The binder covers a patch of exposed strand and neighbouring loops on a lipocalin family protein from Hymenobacter. It is a 76-residue minibinder whose first strand pairs with a strand of the target, with a loop and a helix lying alongside. All structures and binding effects here are computed, and none has been measured.

Target sequence: MAKSWKMTAVTEKEGSEPAKDIYTDEPACLRDNVYQFQADGVFMMDEGTTRCDQAHPQTRTGTWAQSNSGTMLTATINLSTQPGVEASMEMRGTIESVSATRLVLVDKEATAGVATETRMTFTAQ

Starting binder sequence: GRYYFKFLNVDRNFIKEALFRAIGYDEELEVIFEVLYDREEGTLTVTIRDPKGKMTPKDAIDLAKRILDRLKELNQ

The predicted pose of the binder on its target:
């Protein structure tokens, strides 16, 4: 978990429809981000060699934790805004698999009776 | 992805109910949003689900700033 991870695939499935690749449609600046789940509960996101906004920090930090008997992973990063609003980003999913080189998180949600599944694949750096 | 915005010091007359909750979908942004207003705390919380992964952190920060500016206008 404390390794550096790069997201290398993302798919989305709605209901019984086939899963669709949504990774190649993400902005290029999001596709070279590097993520760490540090042992002390610190979550780090480094924007890699390209940033979506040069005015924003190269590295963002937050927290991560496992729940549901260690099968669910949640990571939260606070976003810099202005006084009067607190903003954050959350990455969450069930750990489908983890190895020395690969991590797969699956986020399942049901809204208004529609099941949505997002599968995120990370490769160890 | 998921984004959470918590707007502070929202006018207690913004919505008459002690708690207000609404869920919707924005076709332009292709996101599902949930709004929760807590009159006692004076806060408005917006939760955004971005299942297609199109909203960047910059987009989210810009949206939060726009919503904050609008809330300030309504408090005048």
């Amino acid at each position: 978990m404390a390794k550096s991870w790069k997201m290398t695939a993302v798919t989305e499935k709605e209901g019984s429809e086939p899963a669709k690749d949504i990774y190649t449609d993400e902005p290029a600046c999001l596709r070279d981000n590097v993520y760490q789940f540090q042992a002390d509960g610190v979550f780090m996101m480094d924007e890699g060699t390209t940033r979506c906004d040069q005015a924003h920090p190269q590295t963002r930090t937050g927290t991560w934790a496992q729940s549901n008997s260690g099968t669910m992973l949640t990571a939260t990063i606070n976003l810099s805004t202005q006084p009067g609003v607190e903003a954050s980003m959350e990455m969450r999913g069930t750990i489908e698999s983890v190895s020395a080189t690969r991590l797969v998180l699956v986020d399942k949600e049901a809204t208004a009776g529609v099941a949505t599944e997002t599968r995120m694949t990370f490769t160890a750096q | 992805g998921r984004y959470y915005f918590k707007f502070l010091n929202v006018d207690r007359n913004f919505i008459k109910e002690a708690l207000f909750r609404a869920i919707g979908y924005d076709e332009e942004l292709e996101v599902i949003f949930e709004v929760l207003y807590d009159r006692e705390e004076g806060t408005l919380t917006v939760t955004i689900r971005d299942p297609k992964g199109k909203m960047t952190p910059k987009d989210a920060i810009d949206l939060a700033k726009r919503i904050l500016d609008r809330l300030k206008e309504l408090n005048q």

Every swap names a binder position, and each candidate is built on the best design so far.

Candidate 1 is R2D/L8D/D69E. Binder R2 forms salt bridges with target D107 and E109, L8 rests against target G84 and E86, and D69 grazes target Q82. Is a colleague right to expect poorer binding than from the starting design?

Result: Yes, predicted binding is far poorer, and the binder cannot be placed reliably. The new aspartates may be repelled by the acidic target residues nearby, though no one swap is isolated.

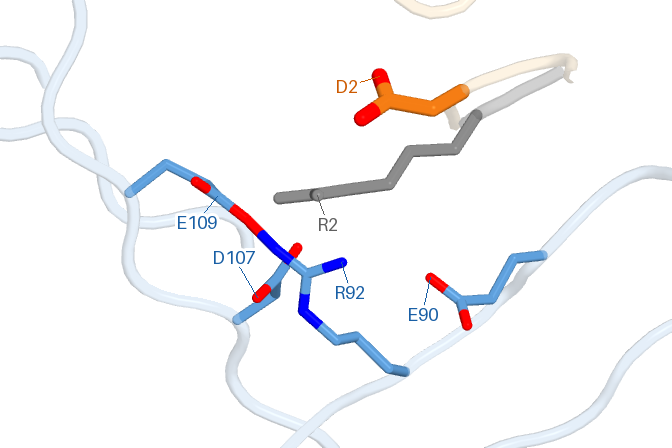
R2D beside target E90, R92, D107 and E109, with the old side chain gray, the new one orange and target residues blue. Throughout, dashed lines are the polar contacts of just the one model drawn; the discussion ignores those that don't recur across predictions.

Candidate 2 is R2Q/T56S. Binder R2 has its salt bridges, and loop residue T56 touches target L30. Is predicted binding weaker or stronger?

Result: Much weaker, again without a trustworthy placement. Glutamine gives up the charge and serine loses a methyl group; either could contribute.

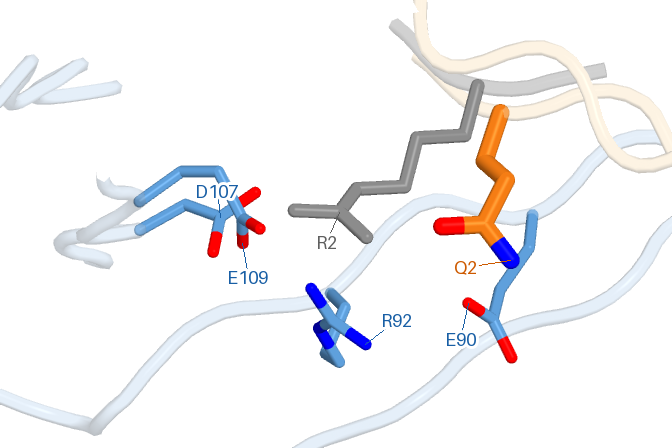
R2Q beside target E90, R92, D107 and E109.

Candidate 3 is Y4H/L8T/T56W. In the binder's first strand, Y4 lies against and hydrogen-bonds to target E90, while L8 touches target G84 and E86. Binder T56 meets target L30. Is this variant expected to outperform the start?

Result: No, they perform alike in the model. Binder H4 and T8 lose the side-chain contacts but keep backbone hydrogen bonds to target S88 and G84, and W56 still reaches target L30. The preserved strand pairing may explain the tolerance.

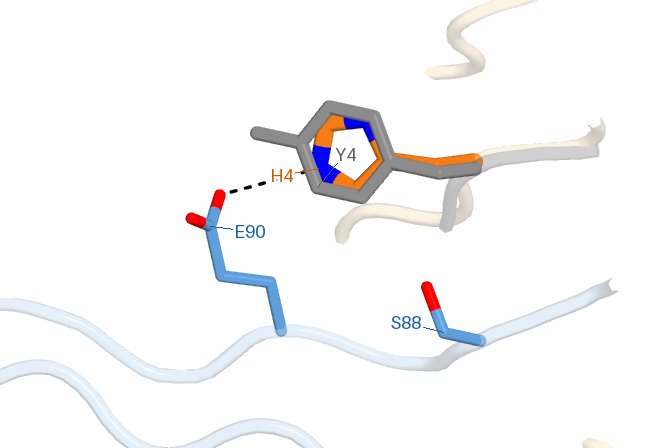
Y4H beside target S88 and E90.

Candidate 4 is K58Y. This lysine, early in the binder's helix, leans on target D53 and H56. Would the swap weaken or strengthen the predicted grip?

Result: It weakens it greatly, leaving no dependable model of the complex. The swap stands alone, so it bears the blame; a large, rigid ring may not fit where the flexible lysine does.

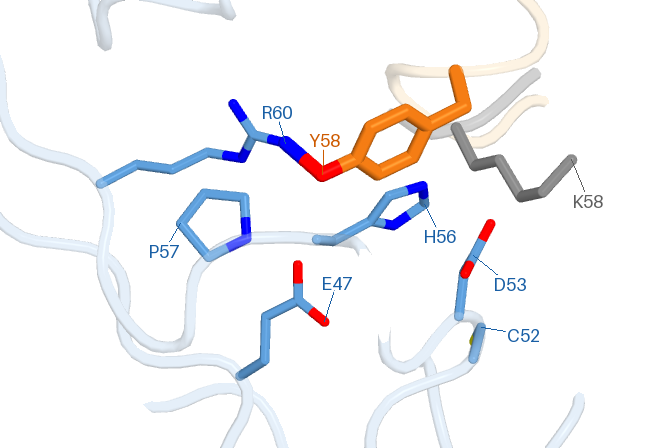
K58Y among target C52, D53, H56 and R60.

Candidate 5 is R2N/Y3V/K58H. Binder R2 pairs with target D107 and E109, Y3 covers target L79 and M89, and K58 meets target D53 and H56. A colleague expects poorer binding; does the prediction agree?

Result: No, computed binding is comparable, and the start remains the best design so far. Binder N2 keeps only the backbone bond to target E90, V3 retains target M89, and H58 touches target L30 and H56. Binder F5 picks up target L79, perhaps compensating. In this combination, neither position 2 nor position 58 needs its original basic side chain.

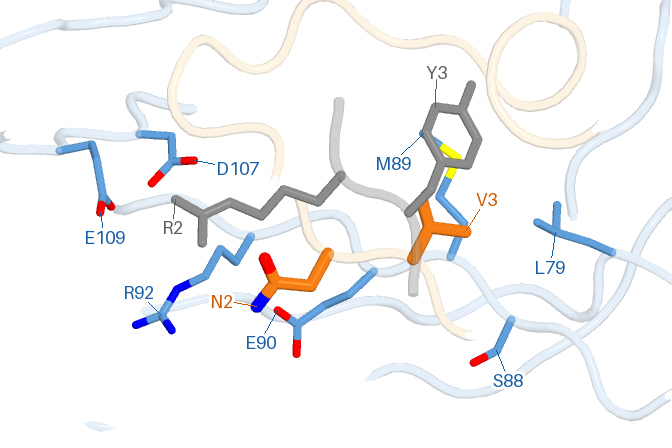
R2N/Y3V near target L79, M89, E90, D107 and E109.

Candidate 6 is G1M/L8K. Binder G1 only brushes target E90, while L8 rests on target G84 and E86. Weaker or stronger, by prediction?

Result: Stronger, and both swaps are carried forward. Binder M1 nestles against target M89 and M91, whereas K8 makes only glancing contact with target G84 and E86. The added hydrophobic contact is a plausible cause, although lysine may also suit its acidic neighbour.

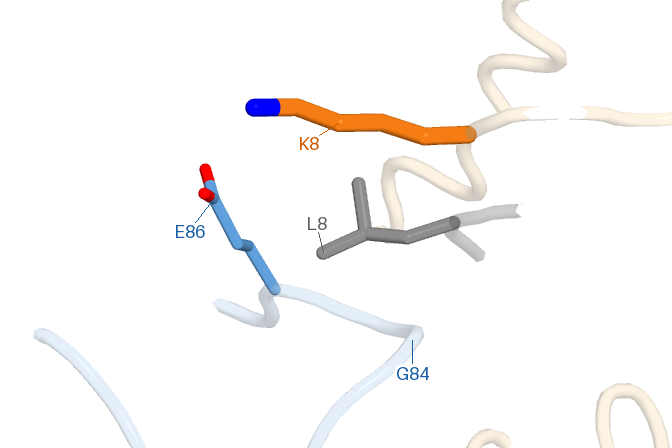
L8K beside target G84 and E86.

Candidate 7 is K6R/I15L/G53H. Binder K6 makes a backbone bond to target E86, I15 has no lasting target contact, and loop residue G53 skims target E26, P27 and L30. Does this variant beat the best design so far in predicted binding?

Result: Yes, and all three swaps are kept. Binder H53 settles against target M7, V10, T118 and M120 and hydrogen-bonds to target E26. Binder R6 adds a salt bridge to target E86, P51 gains a backbone bond to target T118, and L15 stays out of contact. Filling the space beside glycine looks the likeliest benefit, but it is not tested alone.

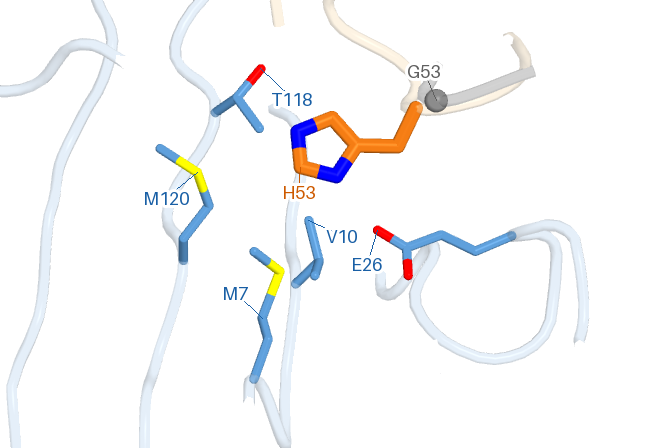
G53H among target M7, V10, E26, T118 and M120.

Candidate 8 is K8E/A64I. Binder K8 by now forms a salt bridge with target E86, and A64 in the helix grazes target V85. Is the modelled grip loosened or tightened?

Result: Neither, so the swaps are dropped. Binder E8 sits near the like charge of target E86 but makes a backbone bond to target G84, and I64 only brushes target V85 and A87. Charge at position 8 seems to matter little here.

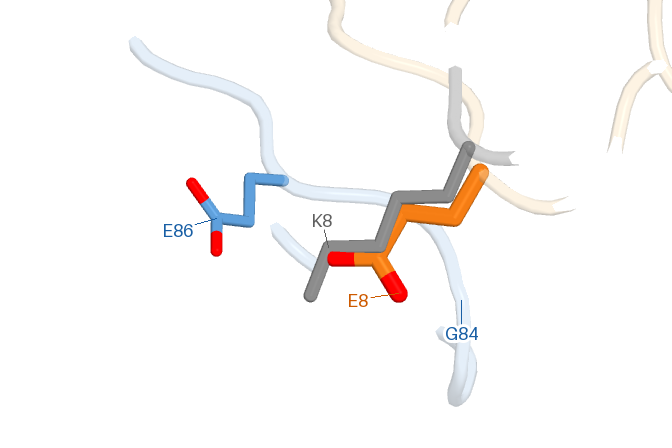
K8E beside target G84 and E86.

Candidate 9 is L63F, at a binder helix position with no persistent target contact. Is a colleague correct to expect poorer binding?

Result: No, predicted binding is stronger, and F63 joins the best design so far. The ring makes no lasting target contact either, but neighbouring binder A64 now sits against target V85. A shift in how the helix is seated could be responsible; the contacts do not settle it.

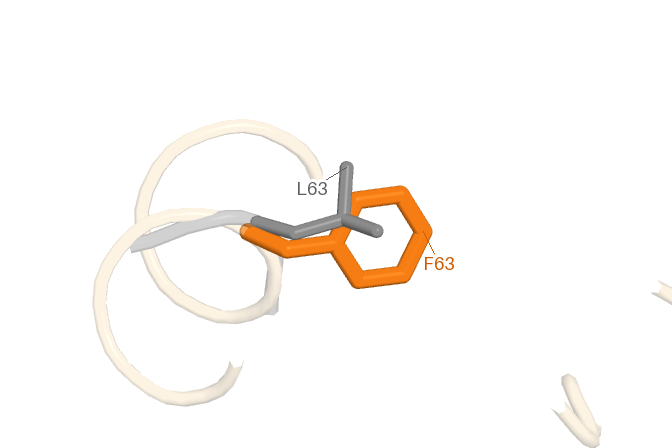
L63F, with no target residue close enough to draw.

Candidate 10 is R2T/K54S. Binder R2 bridges to target D107 and E109, and loop residue K54 just reaches target P27. Is computed binding weaker or stronger?

Result: Weaker. Binder T2 keeps the backbone bond without the salt bridges, and S54 still skims target P27. Binder R49 also loses contacts with target E109 and T111, and Y4 its hydrogen bond to target R92. This wider loss may matter, since R2N is tolerated in an earlier combination.

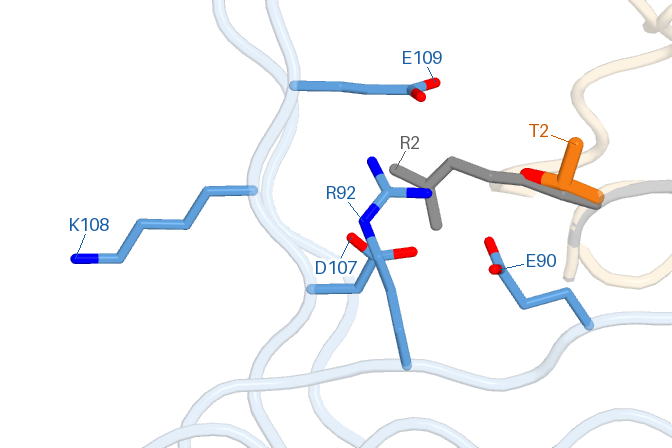
R2T beside target E90, R92, D107 and E109.

Candidate 11 is F7I/K16D/L68R. Binder F7 touches target V85, K16 has no regular target partner, and L68 lies over target Q82, G84 and V85. Should this variant outperform the best design so far?

Result: No, it is predicted to underperform. Binder I7 and R68 each touch target V85, but R68 lets go of target Q82 and G84, and A64 loses target V85. Binder D16 stays out of contact. A charged side chain may suit this largely nonpolar spot poorly, though the other swaps could contribute.

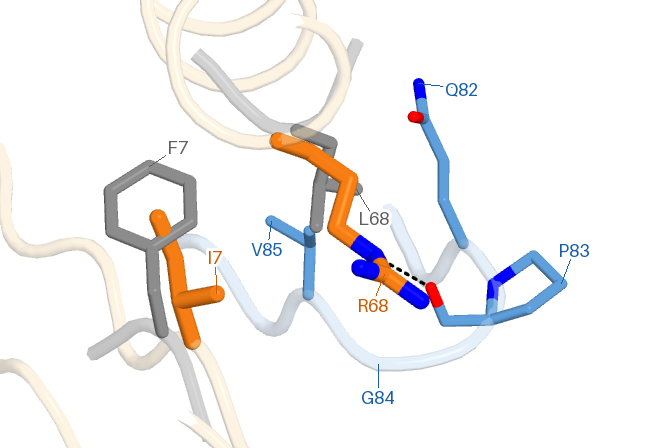
F7I/L68R beside target Q82, P83, G84 and V85.

Candidate 12 is A18P/E30D, in a binder loop and the third strand. Neither old residue holds a contact with the target. What happens to the predicted grip?

Result: It is essentially unchanged, and the swaps are not kept. The new residues also stay off the target, and the contacts that shift elsewhere have little apparent net effect.

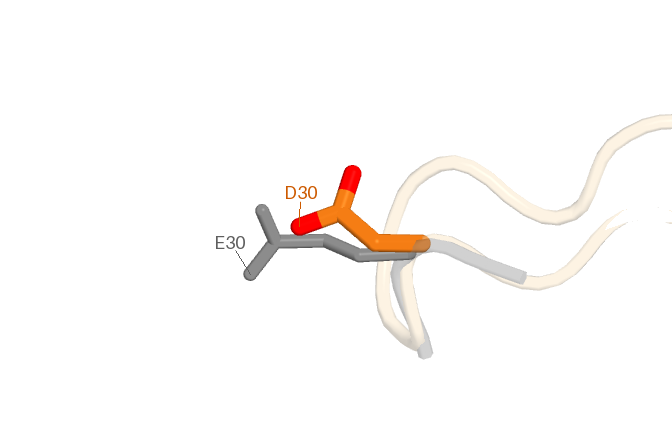
E30D, with no target residue close enough to draw.

Candidate 13 is L19R, in the binder's second strand, where the leucine has no sustained target contact. A colleague suspects poorer binding; is that the prediction?

Result: No, modelled binding is comparable, and L19 stays. The arginine finds no target partner, which probably explains the indifference despite some shuffling of helix contacts.

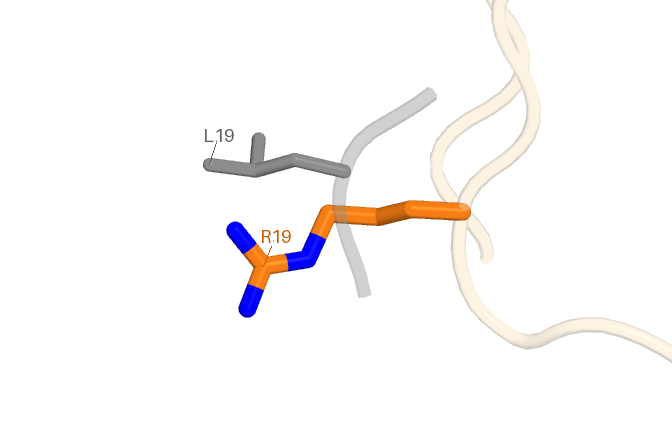
L19R, with no target residue close enough to draw.

Candidate 14 is K8W/R49E/H53D. Binder K8 pairs with target E86, R49 has a salt bridge to target E109 and a hydrogen bond to target T111, and H53 occupies the site around target M7, E26 and M120. Weaker or stronger in the model?

Result: Far weaker. Binder W8 lies along target G84, V85 and E86, but E49 faces the like charge of target E109, and the new aspartate merely grazes target V10 and I22. Repulsion and the vacated histidine site probably both contribute.

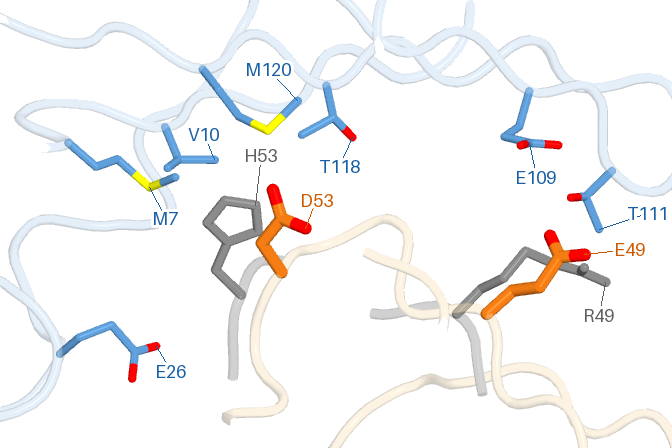
R49E/H53D near target M7, V10, E26, E109, T111 and M120.

Candidate 15 is R2G/R6S/R49I. Binder R2 and R49 share target E109 as a salt-bridge partner, while R6 now shows only its backbone bond to target E86. Is the variant predicted to outperform the best design so far?

Result: No, it underperforms in the model. Binder G2 and S6 keep their backbone bonds and I49 still touches target E109, but the salt bridges to target D107 and E109 vanish. Leaving those acids unpartnered is a likely cost.

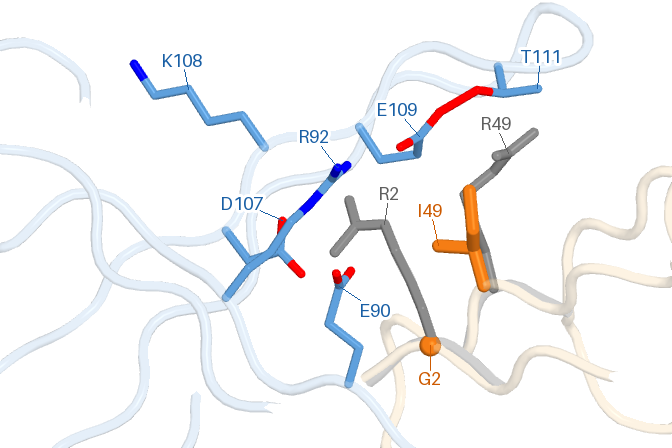
R2G/R49I near target E90, D107, E109 and T111.

Candidate 16 is M1G/Y3F/R6K. Binder M1 touches target M91, Y3 covers target L79 and M89, and R6 pairs through its backbone with target E86. Do these swaps weaken or strengthen the computed grip?

Result: They weaken it greatly. Binder F3 and K6 preserve the old contacts, but G1 loses target M91, and P51 its backbone bond to target T118. Together with candidate 6, this suggests the methionine is useful, without isolating it or fully explaining so large a drop.

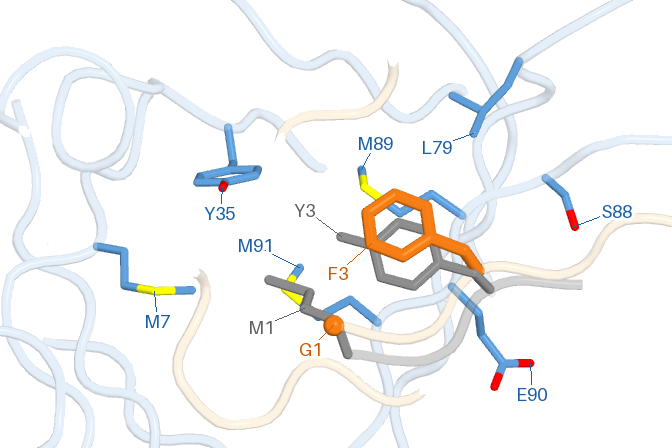
M1G/Y3F near target L79, M89, E90 and M91.

Candidate 17 is K52L/L68M. Binder K52 forms salt bridges with target E12 and E14, and L68 covers target Q82, G84 and V85. Would a colleague be right to predict poorer binding?

Result: No, predicted binding is comparable, and the swaps are set aside. Binder L52 rests against target E12 and I22, perhaps trading charge pairing for nonpolar contact. Binder M68, hydrophobic like leucine, retains target G84 and V85.

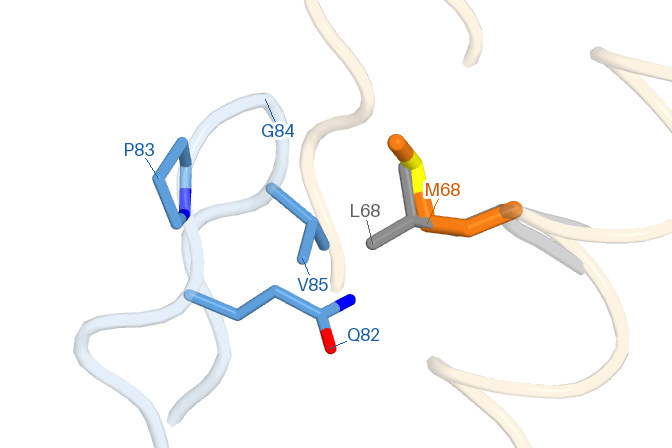
L68M beside target Q82, P83, G84 and V85.

Candidate 18 is Y4F/A60L/A64Y. Binder Y4 hydrogen-bonds to target E90 and R92; in the helix, A60 grazes target L79 and A64 sits against target V85. Is binding expected to be weaker or stronger?

Result: Much weaker, with no credible placement predicted. Phenylalanine lacks the hydroxyl, but the earlier tolerance of Y4H points more toward crowding by the enlarged helix residues. Since A64I is also tolerated in one combination, any crowding would depend on position and shape.

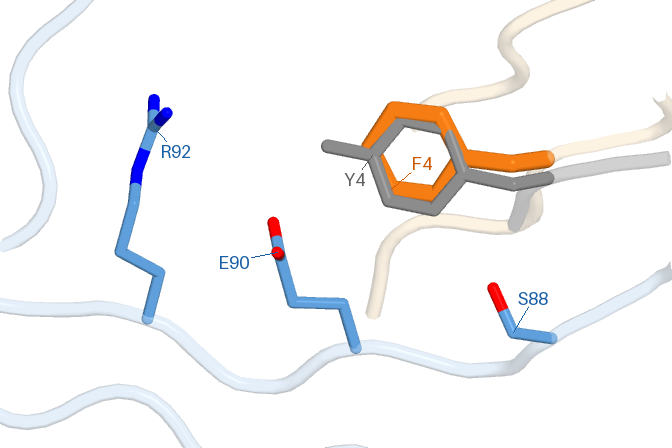
Y4F beside target S88, E90 and R92.

The best design overall is candidate 9, which carries G1M/K6R/L8K/I15L/G53H/L63F. Its interface is modelled with confidence, and its predicted binding is far better than the start's.

Final binder sequence: MRYYFRFKNVDRNFLKEALFRAIGYDEELEVIFEVLYDREEGTLTVTIRDPKHKMTPKDAIDFAKRILDRLKELNQ

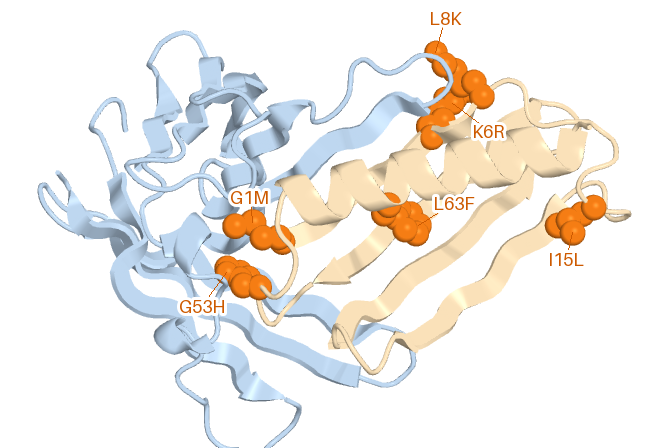
The whole final complex, with the target pale blue, the binder pale orange and side chains that differ from the start as orange spheres.

The predictions favor a binder whose positions 2, 4, 6 and 8 pair through the backbone with target E90, S88, E86 and G84. Along that strand they favor methionine at position 1 against target M91, with hydrophobic surface at 3, 5 and 7 facing target L79, M89, A87 and V85. They also favor arginines at binder 2 and 49 beside target D107 and E109, though the first is sometimes replaceable, and histidine at binder 53, which combines nonpolar contact with a hydrogen bond to target E26.

In the binder's helix, the predictions favor lysine at 58, phenylalanine at 63, small residues at 60 and 64, and leucine or methionine at 68. Binder positions 8 and 52 appear more forgiving. The clearest swap to avoid is K58Y. On evidence from combined swaps, the predictions also discourage acids at binder 2, 49 and 53, glycine at 1, arginine at 68, and enlarging 60 and 64 together.